# Antibody Fv replacements against FlhD

The target was the flagellar transcriptional regulator FlhD from Pseudomonadota.

Target sequence: MTYDFSQINLQYLIHARDLTRRDPQLAATLTGLADDLAHMLAELTPYQLSQITQIKLPLLIPRQETWWWSRLFAAVREGRAEEIATIMEHATLFTVR

Starting Fv: VH: EVQLQQSGPELVKPGASVKMSCKASGYSFILYLMHWVKQKPGQGLEWIGYILALNDKIKYNEKFKGKATLTSDKSSSTAYMELSSLTSEDSAVYYCARGPTLDYWGQGTLVTVSA VL: DIVMTQSPATLSVTPGDRVSLSCRASQSIFTFLHWYRQKSHESPRLLIKYADVLESGIPSRFSGSGSGSDFTLSINSVEPEDVGVYYCQNFFRLTVTFGSGTKLEIK

Here is the predicted structure of the unmutated complex.
């Protein structure tokens, strides 16, 4: 059994860092990072950030609640295209939670 | 923490226009839909439309196209609705509410159209 | 347009009763159905989202069920504070329609 989430972890942090540099308030909302942590992340060089690839376990967990994922997966399995489309529309609106 | 503060009551004459405001605080205004809802005295709720300040995406209830105009100001976190060509049928309380679920509502703006 | 039909129009109950409010959509809206309560002289308050998900801060005596076109809001033991008008709301495909409401009264 093998797993390696190191590249996913790195790509997320690169995007979060770049977003924080451009728009700190938006970054905080989308990532949930506290202002202090976002500031520290924004100051890292690409080389410093790449050190995180030593961690193979996922550093991220799904943001949405279990009921949301269950409905998405059920709709996809059943091929309910209109339901899937609306789930996607709601997700692009940066959900309420 | 999340608050939607609406502008005060309006008494206006038929044929005039009115513009009301909904000031948001306690959350990232540009990332959430702002809905507008009409309620005539003693009656139910009627959806007018929504605006998303991030990209100025707007959707209207067809019934209110040409009647209502939705705008927003990102710098002040304020949504606006203008109602034109007022008649007595426009006398109502108008709410703003945050989407995609309507989990927070403003206190309402009473509009009275009277000769 | 999707029409939302609520029944009954008025429901008179005694505190402690178990009650059910009905909402029917004119076509399938899957689970994109929300429930609100509006007390006299107040703004509406979200109770149940997405048919059966209880909103944070809402008492557990409230529950929702249904999918497709038939939906139910249940209160398993009505309290005096539950007086008000209950609205269901469709949000399928980002288009909103409200039901006409069910008025809940205490006898």
């Amino acid at each position: 059994m093998t797993y390696d989430f190191s590249q996913i972890n790195l790509q997320y942090l690169i995007h979060a860092r770049d977003l924080t540099r451009r728009d700190p308030q938006l970054a905080a909302t989308l990532t949930g990072l506290a202002d202090d942590l976002a500031h520290m992340l924004a100051e890292l060089t690409p080389y410093q950030l790449s050190q995180i690839t030593q961690i193979k376990l996922p550093l991220l967990i799904p943001r949405q609640e279990t009921w949301w994922w269950s409905r998405l997966f059920a709709a996809v399995r059943e091929g309910r295209a209109e339901e899937i489309a609306t789930i996607m529309e709601h997700a692009t609106l940066f959900t309420v939670r | 923490e999340v608050q939607l503060q609406q502008s005060g009551p309006e008494l206006v004459k038929p044929g005039a226009s009115v513009k009301m405001s909904c000031k948001a605080s306690g959350y990232s205004f540009i990332l959430y839909l702002m809905h507008w809802v009409k309620q005539k005295p003693g009656q139910g709720l009627e959806w007018i439309g929504y605006i998303l300040a991030l990209n100025d995406k707007i959707k209207y209830n067809e019934k209110f196209k040409g009647k209502a105009t939705l705008t927003s100001d990102k710098s002040s976190s304020t949504a606006y609705m203008e109602l034109s060509s007022l008649t007595s049928e426009d006398s109502a309380v108008y709410y703003c509410a945050r989407g995609p679920t309507l989990d927070y509502w403003g206190q309402g703006t009473l509009v009275t159209v009277s000769a | 347009d999707i029409v939302m039909t609520q029944s009954p129009a008025t429901l008179s109950v005694t505190p402690g009763d178990r009650v059910s409010l009905s909402c029917r959509a004119s076509q399938s809206i899957f689970t994109f159905l929300h429930w609100y309560r509006q007390k006299s002289h107040e703004s509406p308050r979200l109770l149940i989202k997405y048919a059966d998900v209880l909103e944070s801060g809402i008492p557990s005596r409230f529950s929702g069920s249904g999918s497709g076109s038939d939906f139910t809001l249940s209160i398993n033991s009505v309290e005096p504070e539950d007086v008000g008008v209950y609205y269901c709301q469709n949000f399928f495909r980002l288009t909103v329609t409200f039901g006409s409401g069910t008025k809940l009264e205490i006898k």

All structures and binding outcomes here were predicted computationally rather than measured.

## 1. Light Thr31Trp

Light Thr31 (numbering runs sequentially along each chain) hydrogen-bonded to the target's Arg71. With tryptophan there, predicted binding seemed to hold. The indole lay against target Trp67, Arg71, Glu83 and Ile87 and hydrogen-bonded to Glu83, but losses elsewhere may have offset this. The starting Fv remained the working design.

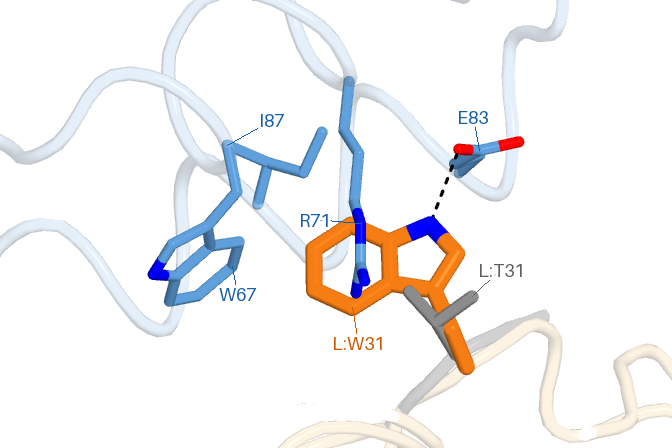
Light Thr31Trp near Trp67, Arg71, Glu83 and Ile87, with the old side chain gray, the new one orange and target residues blue. Dashes in these pictures mark polar contacts in a single prediction; only those that persist from model to model count as bonds in the text.

## 2. Heavy Tyr32Asn

Heavy Tyr32 only grazed target Phe94, Thr95 and Val96. Predicted affinity was maintained with asparagine, which made similarly faint contact. The ring had apparently contributed little, and the working design stood.

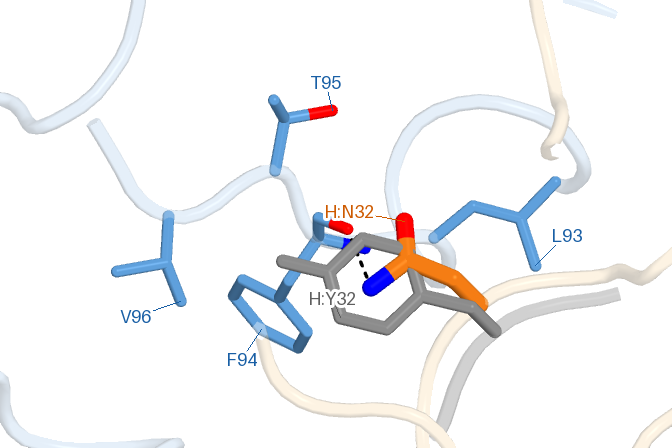
Heavy Tyr32Asn beside target residues Leu93 to Val96.

## 3. Light Phe91Ala

Light Phe91 rested against target His90 and formed a backbone hydrogen bond with it. The replacement was computed to be binding-neutral and was not kept. The hydrogen bond survived and heavy Pro100 now reached His90, possibly compensating for the ring.

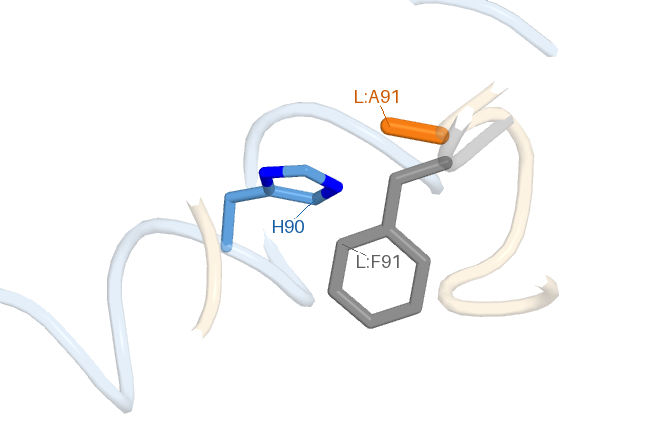
Light Phe91Ala next to target His90.

## 4. Heavy Leu31Tyr, Leu33Ile and Leu52Val; light Val53Trp

Heavy Leu31 touched target Leu26 and Thr29, heavy Leu33 and, faintly, Leu52 met target Leu93, and light Val53 contacted target Trp67. Predicted association deteriorated sharply, and the mutant was dropped. It could not be placed reliably on the target. The new rings may have crowded the interface, but no single replacement could be blamed.

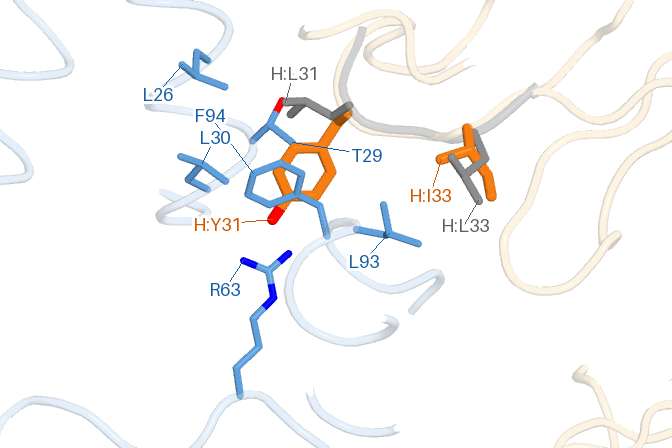
Heavy Leu31Tyr and Leu33Ile, laid onto the earlier design's pose, near target Leu26, Thr29, Leu30 and Leu93.

## 5. Light Tyr50Asp and Phe92Leu

Light Tyr50 lay against target Trp67 and His90, hydrogen-bonding to His90 and, through backbone, to Arg71. Light Phe92 covered target Glu82 and Thr86. Expected affinity worsened greatly, so the pair was rejected. No dependable binding mode emerged, perhaps because two broad aromatic surfaces vanished together.

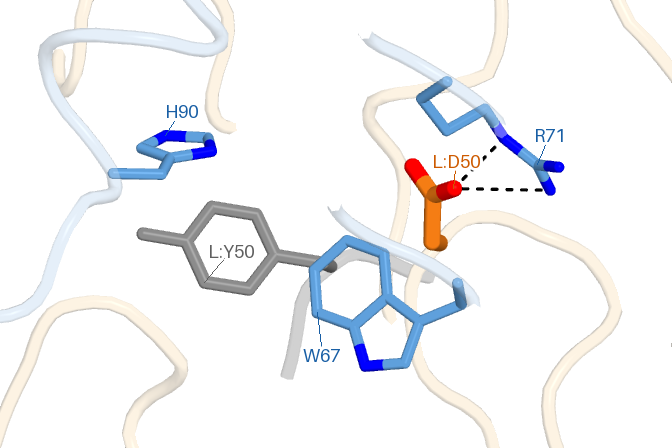
Light Tyr50Asp among target Trp67, Arg71 and His90.

## 6. Heavy Ser28Thr and Tyr32Asn; light Phe91Ala and Val96Phe

Heavy Ser28 touched and hydrogen-bonded to target Thr29, while light Val96 had no lasting contact. Heavy Tyr32 skimmed the target's Phe94–Val96 loop, and light Phe91 met target His90. This combination helped predicted binding and became the working design.

Heavy Thr28 preserved the serine's interactions, and heavy Asn32 hydrogen-bonded to the target's Thr95 backbone. Heavy Leu52 and Pro100 settled against target Leu93, while light Phe96 made no steady contact. Heavy Tyr32Asn and light Phe91Ala had each been neutral alone, so the gain may have come from the other replacements or from their interplay.

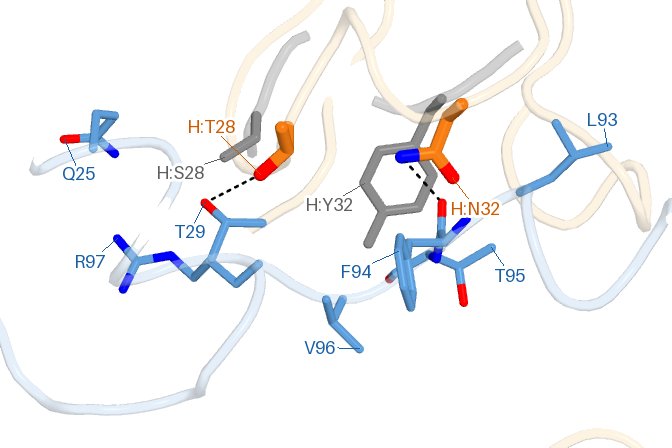
Heavy Tyr32Asn and Ser28Thr near target Thr29 and residues Leu93 to Arg97.

## 7. Heavy Thr28Ala and Asn32Leu

Heavy Thr28 and Asn32 hydrogen-bonded to target Thr29 and Thr95, respectively. Modelled association seemed to hold, and the working design was unchanged. Both bonds disappeared, but the alanine still touched Thr29 and the leucine met target Phe94. Nonpolar contact could apparently substitute here.

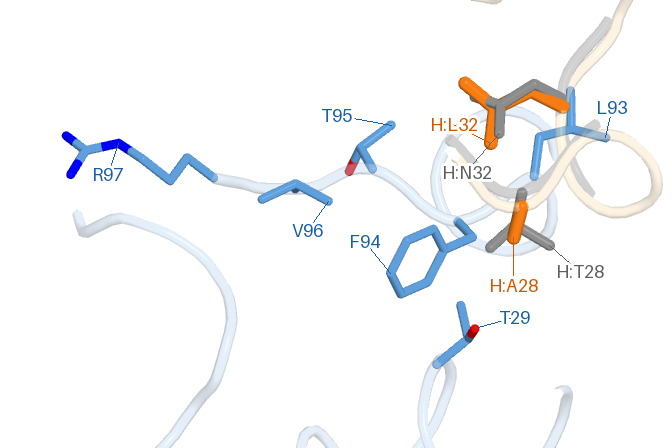
Heavy Thr28Ala and Asn32Leu near target Thr29, Phe94 and Thr95.

## 8. Light Val53Leu

Light Val53 leaned on target Trp67. Predicted affinity stayed about level with leucine, which was not adopted. It made the same contact, suggesting that either aliphatic side chain suited the indole.

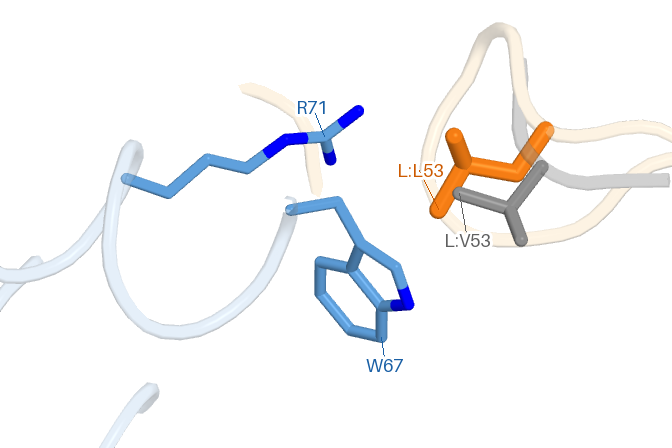
Light Val53Leu beside target Trp67 and Arg71.

## 9. Light Arg93His

Light Arg93 formed a salt bridge with target Glu89, touched target Thr86 and had a backbone hydrogen bond with it. Histidine was computed to be binding-neutral, and arginine stayed. The histidine kept the backbone bond, added another to Thr86 and touched target Glu82, so the salt bridge looked replaceable.

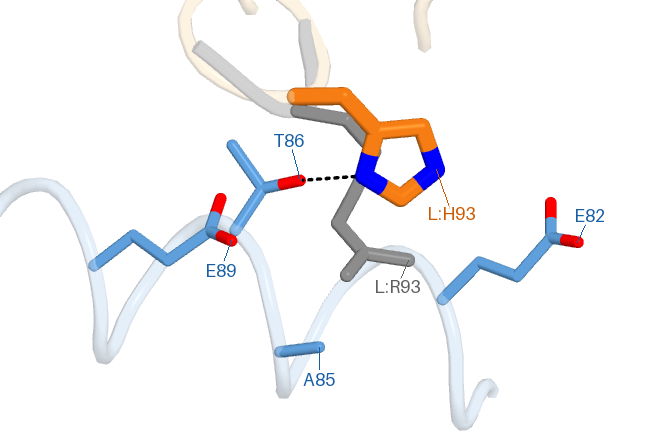
Light Arg93His near target Glu82, Ala85, Thr86 and Glu89.

## 10. Heavy Leu33Ala and light Thr31Trp

Heavy Leu33 contacted target Leu93, and light Thr31 hydrogen-bonded to target Arg71. Predicted association improved, making this the working design.

Heavy Ala33 still touched Leu93, now joined by heavy Tyr50. Light Trp31 spread over target Arg71, Glu83 and Ile87, hydrogen-bonding to Glu83. Alanine may have let Leu93 sit closer. However, the tryptophan, neutral in the starting Fv, might have mattered in this background.

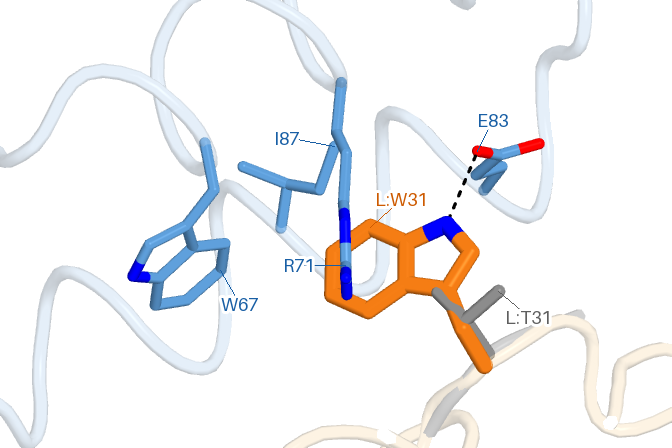
Light Thr31Trp near target Trp67, Arg71, Glu83 and Ile87.

## 11. Light Phe92Ile and Arg93Ser

Light Phe92 covered target Glu82 and Thr86, while light Arg93 lay along target Ala85, Thr86 and Glu89, forming a salt bridge with the last. Expected affinity fell steeply, and the mutant was discarded. Both new residues scarcely reached the target, and light Tyr50 lost its hydrogen bond to target His90. Shrinking both neighbors probably loosened the hold on this helix.

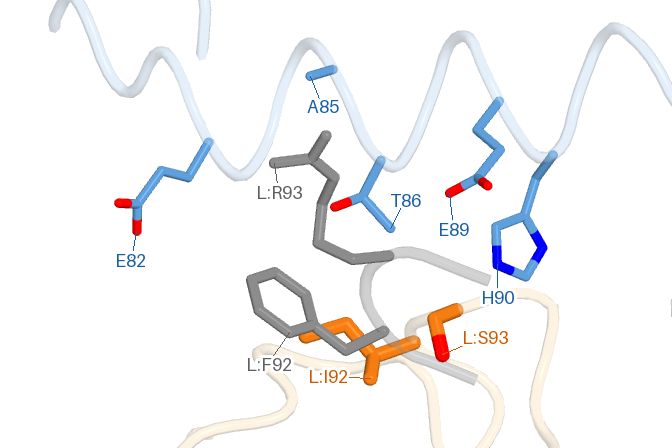
Light Phe92Ile and Arg93Ser facing target Glu82, Thr86, Glu89 and His90.

## 12. Heavy Asn32Gln and light Phe92Asn

Heavy Asn32 now only brushed target Leu93 to Thr95, and light Phe92 rested on target Glu82 and Thr86. The pair hindered predicted binding and was left out. The glutamine touched Thr95 and the new asparagine hydrogen-bonded to Thr86, but light Tyr50 again lost its bond to target His90. Since heavy position 32 had tolerated varied residues, the missing ring was the likelier cause.

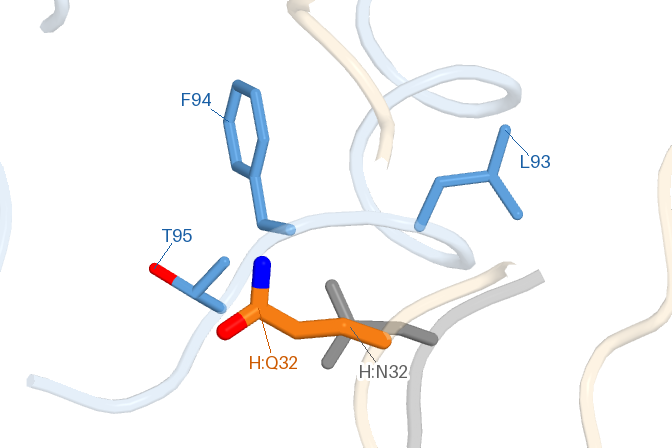
Heavy Asn32Gln beside target Leu93, Phe94 and Thr95.

## 13. Heavy Thr101Pro

Heavy Thr101, in CDR-H3, had no persistent target contact. With proline, modelled association improved, and the replacement entered the working design.

The proline itself hardly reached target Phe94. However, heavy Arg98 gained contact with Phe94, heavy Pro100 returned to target His90, and heavy Asn32 regained its bond to the target's Thr95 backbone, while some light-chain contacts faded. Proline restricts backbone motion, so it may have held the loop in a favorable shape.

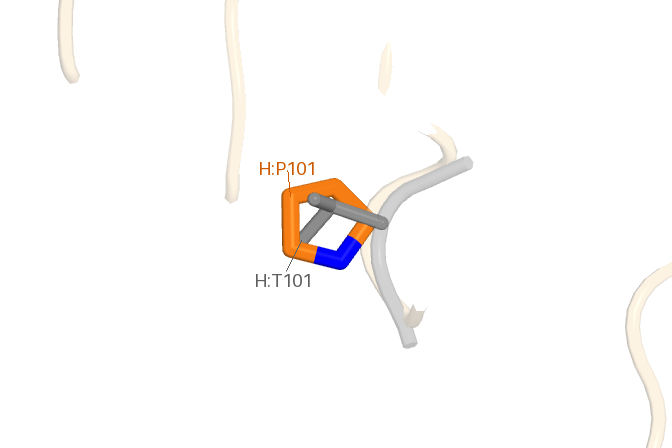
Heavy Thr101Pro, with no target residue close enough to be drawn.

## 14. Heavy Leu31Val, Asn32Asp and Tyr50Arg; light Tyr50Asn

Heavy Leu31 touched target Leu26, Thr29, Leu30 and Thr95, heavy Asn32 bonded to Thr95, and heavy Tyr50 met target Leu93. Light Tyr50 engaged target Trp67, Arg71 and His90. Predicted affinity worsened severely, so none was retained.

The valine no longer reached Leu26 or Leu30, and light Asn50 lost His90, though heavy Arg50 still touched Leu93. Heavy Asp32 and Asp103 formed salt bridges with target Arg97, but heavy Arg98 also sat near that like charge. Lost packing and repulsion plausibly outweighed the gains.

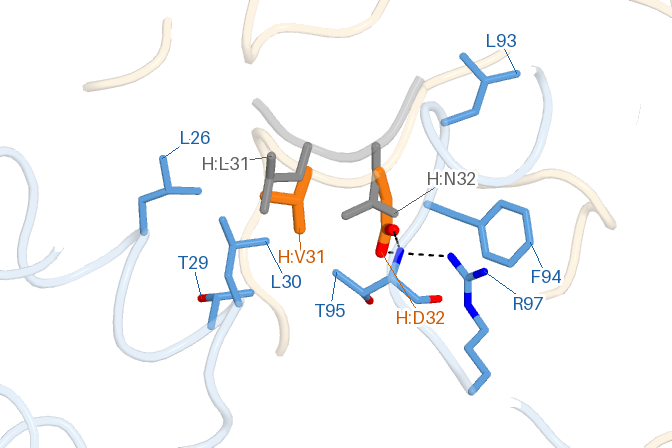
Heavy Leu31Val and Asn32Asp near target Leu26, Thr29, Leu30, Thr95 and Arg97.

## 15. Heavy Tyr50Phe

Heavy Tyr50 lay against target Leu93. Phenylalanine was binding-neutral in the prediction and was not carried forward. It kept that contact, suggesting the hydroxyl added little.

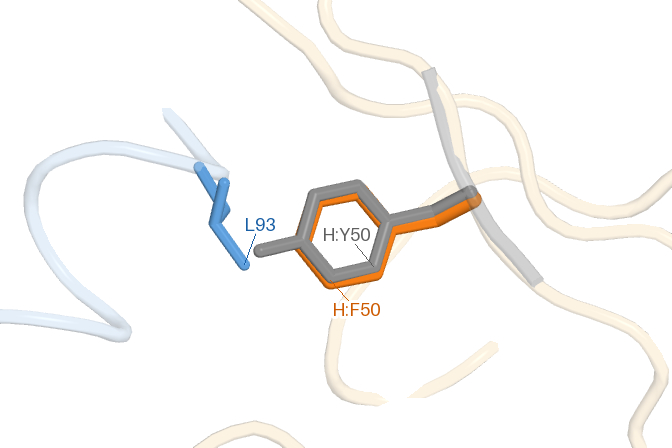
Heavy Tyr50Phe next to target Leu93.

## 16. Heavy Ala33Val

Heavy Ala33 touched target Leu93, and their backbones shared a hydrogen bond. With valine, predicted association deteriorated, so alanine stayed. Both interactions persisted, but heavy Leu31, Leu52 and Asp103 lost contact with target Thr95, Leu93 and Phe94, respectively. Branching so near the backbone may have nudged this target segment away.

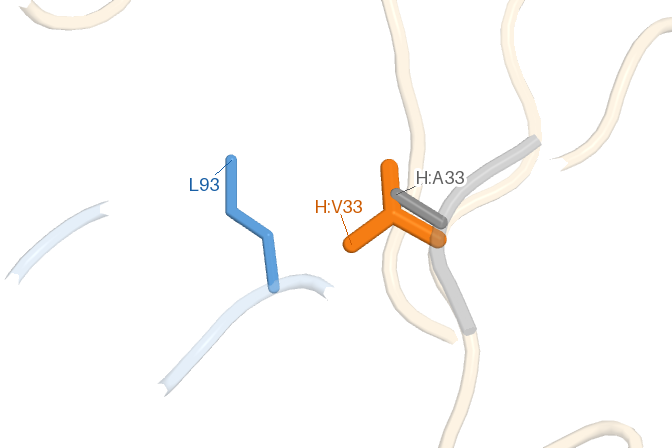
Heavy Ala33Val against target Leu93.

## The final design and what FlhD wants

The best design was mutant 13, predicted to bind far better than the starting Fv, with a confidently modelled interface. It carried heavy Ser28Thr, Tyr32Asn, Leu33Ala and Thr101Pro, plus light Thr31Trp, Phe91Ala and Val96Phe.

Final Fv: VH: EVQLQQSGPELVKPGASVKMSCKASGYTFILNAMHWVKQKPGQGLEWIGYILALNDKIKYNEKFKGKATLTSDKSSSTAYMELSSLTSEDSAVYYCARGPPLDYWGQGTLVTVSA VL: DIVMTQSPATLSVTPGDRVSLSCRASQSIFWFLHWYRQKSHESPRLLIKYADVLESGIPSRFSGSGSGSDFTLSINSVEPEDVGVYYCQNAFRLTFTFGSGTKLEIK

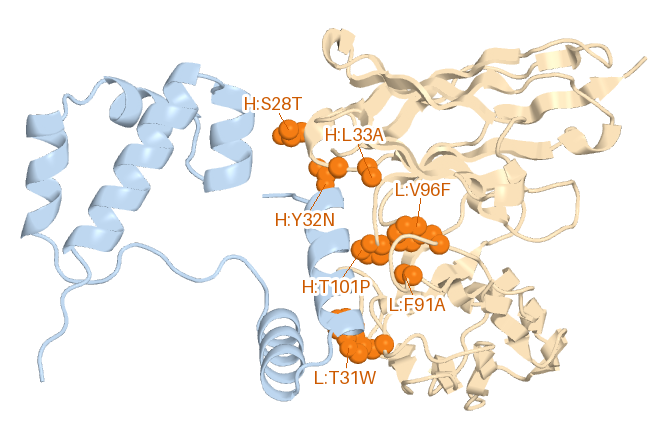
The final complex, with the target pale blue, the binder pale orange and side chains differing from the start as orange spheres.

On the light chain, the predictions favored aromatics against the target's helices: Tyr50 at Trp67 and His90, Phe92 at Glu82, and Trp31 and Phe32 around Glu83 and Ile87. Light Asp52 supplied a charge partner for target Arg71. Light position 53 accepted valine or leucine, and position 93 arginine or histidine.

On the heavy chain, they favored a nonpolar cradle for target Leu93, with small Ala33, an aromatic at 50, Leu52 and Pro100, and with Pro101 probably shaping the loop. Heavy Leu31 reached the target's Leu26–Leu30 patch, while heavy positions 28 and 32 were more forgiving.

The predictions argued against valine at heavy 33 and against removing light Tyr50 or Phe92, although those rings were only replaced alongside other residues. New salt bridges or hydrogen bonds did not rescue the mutants that gave them up.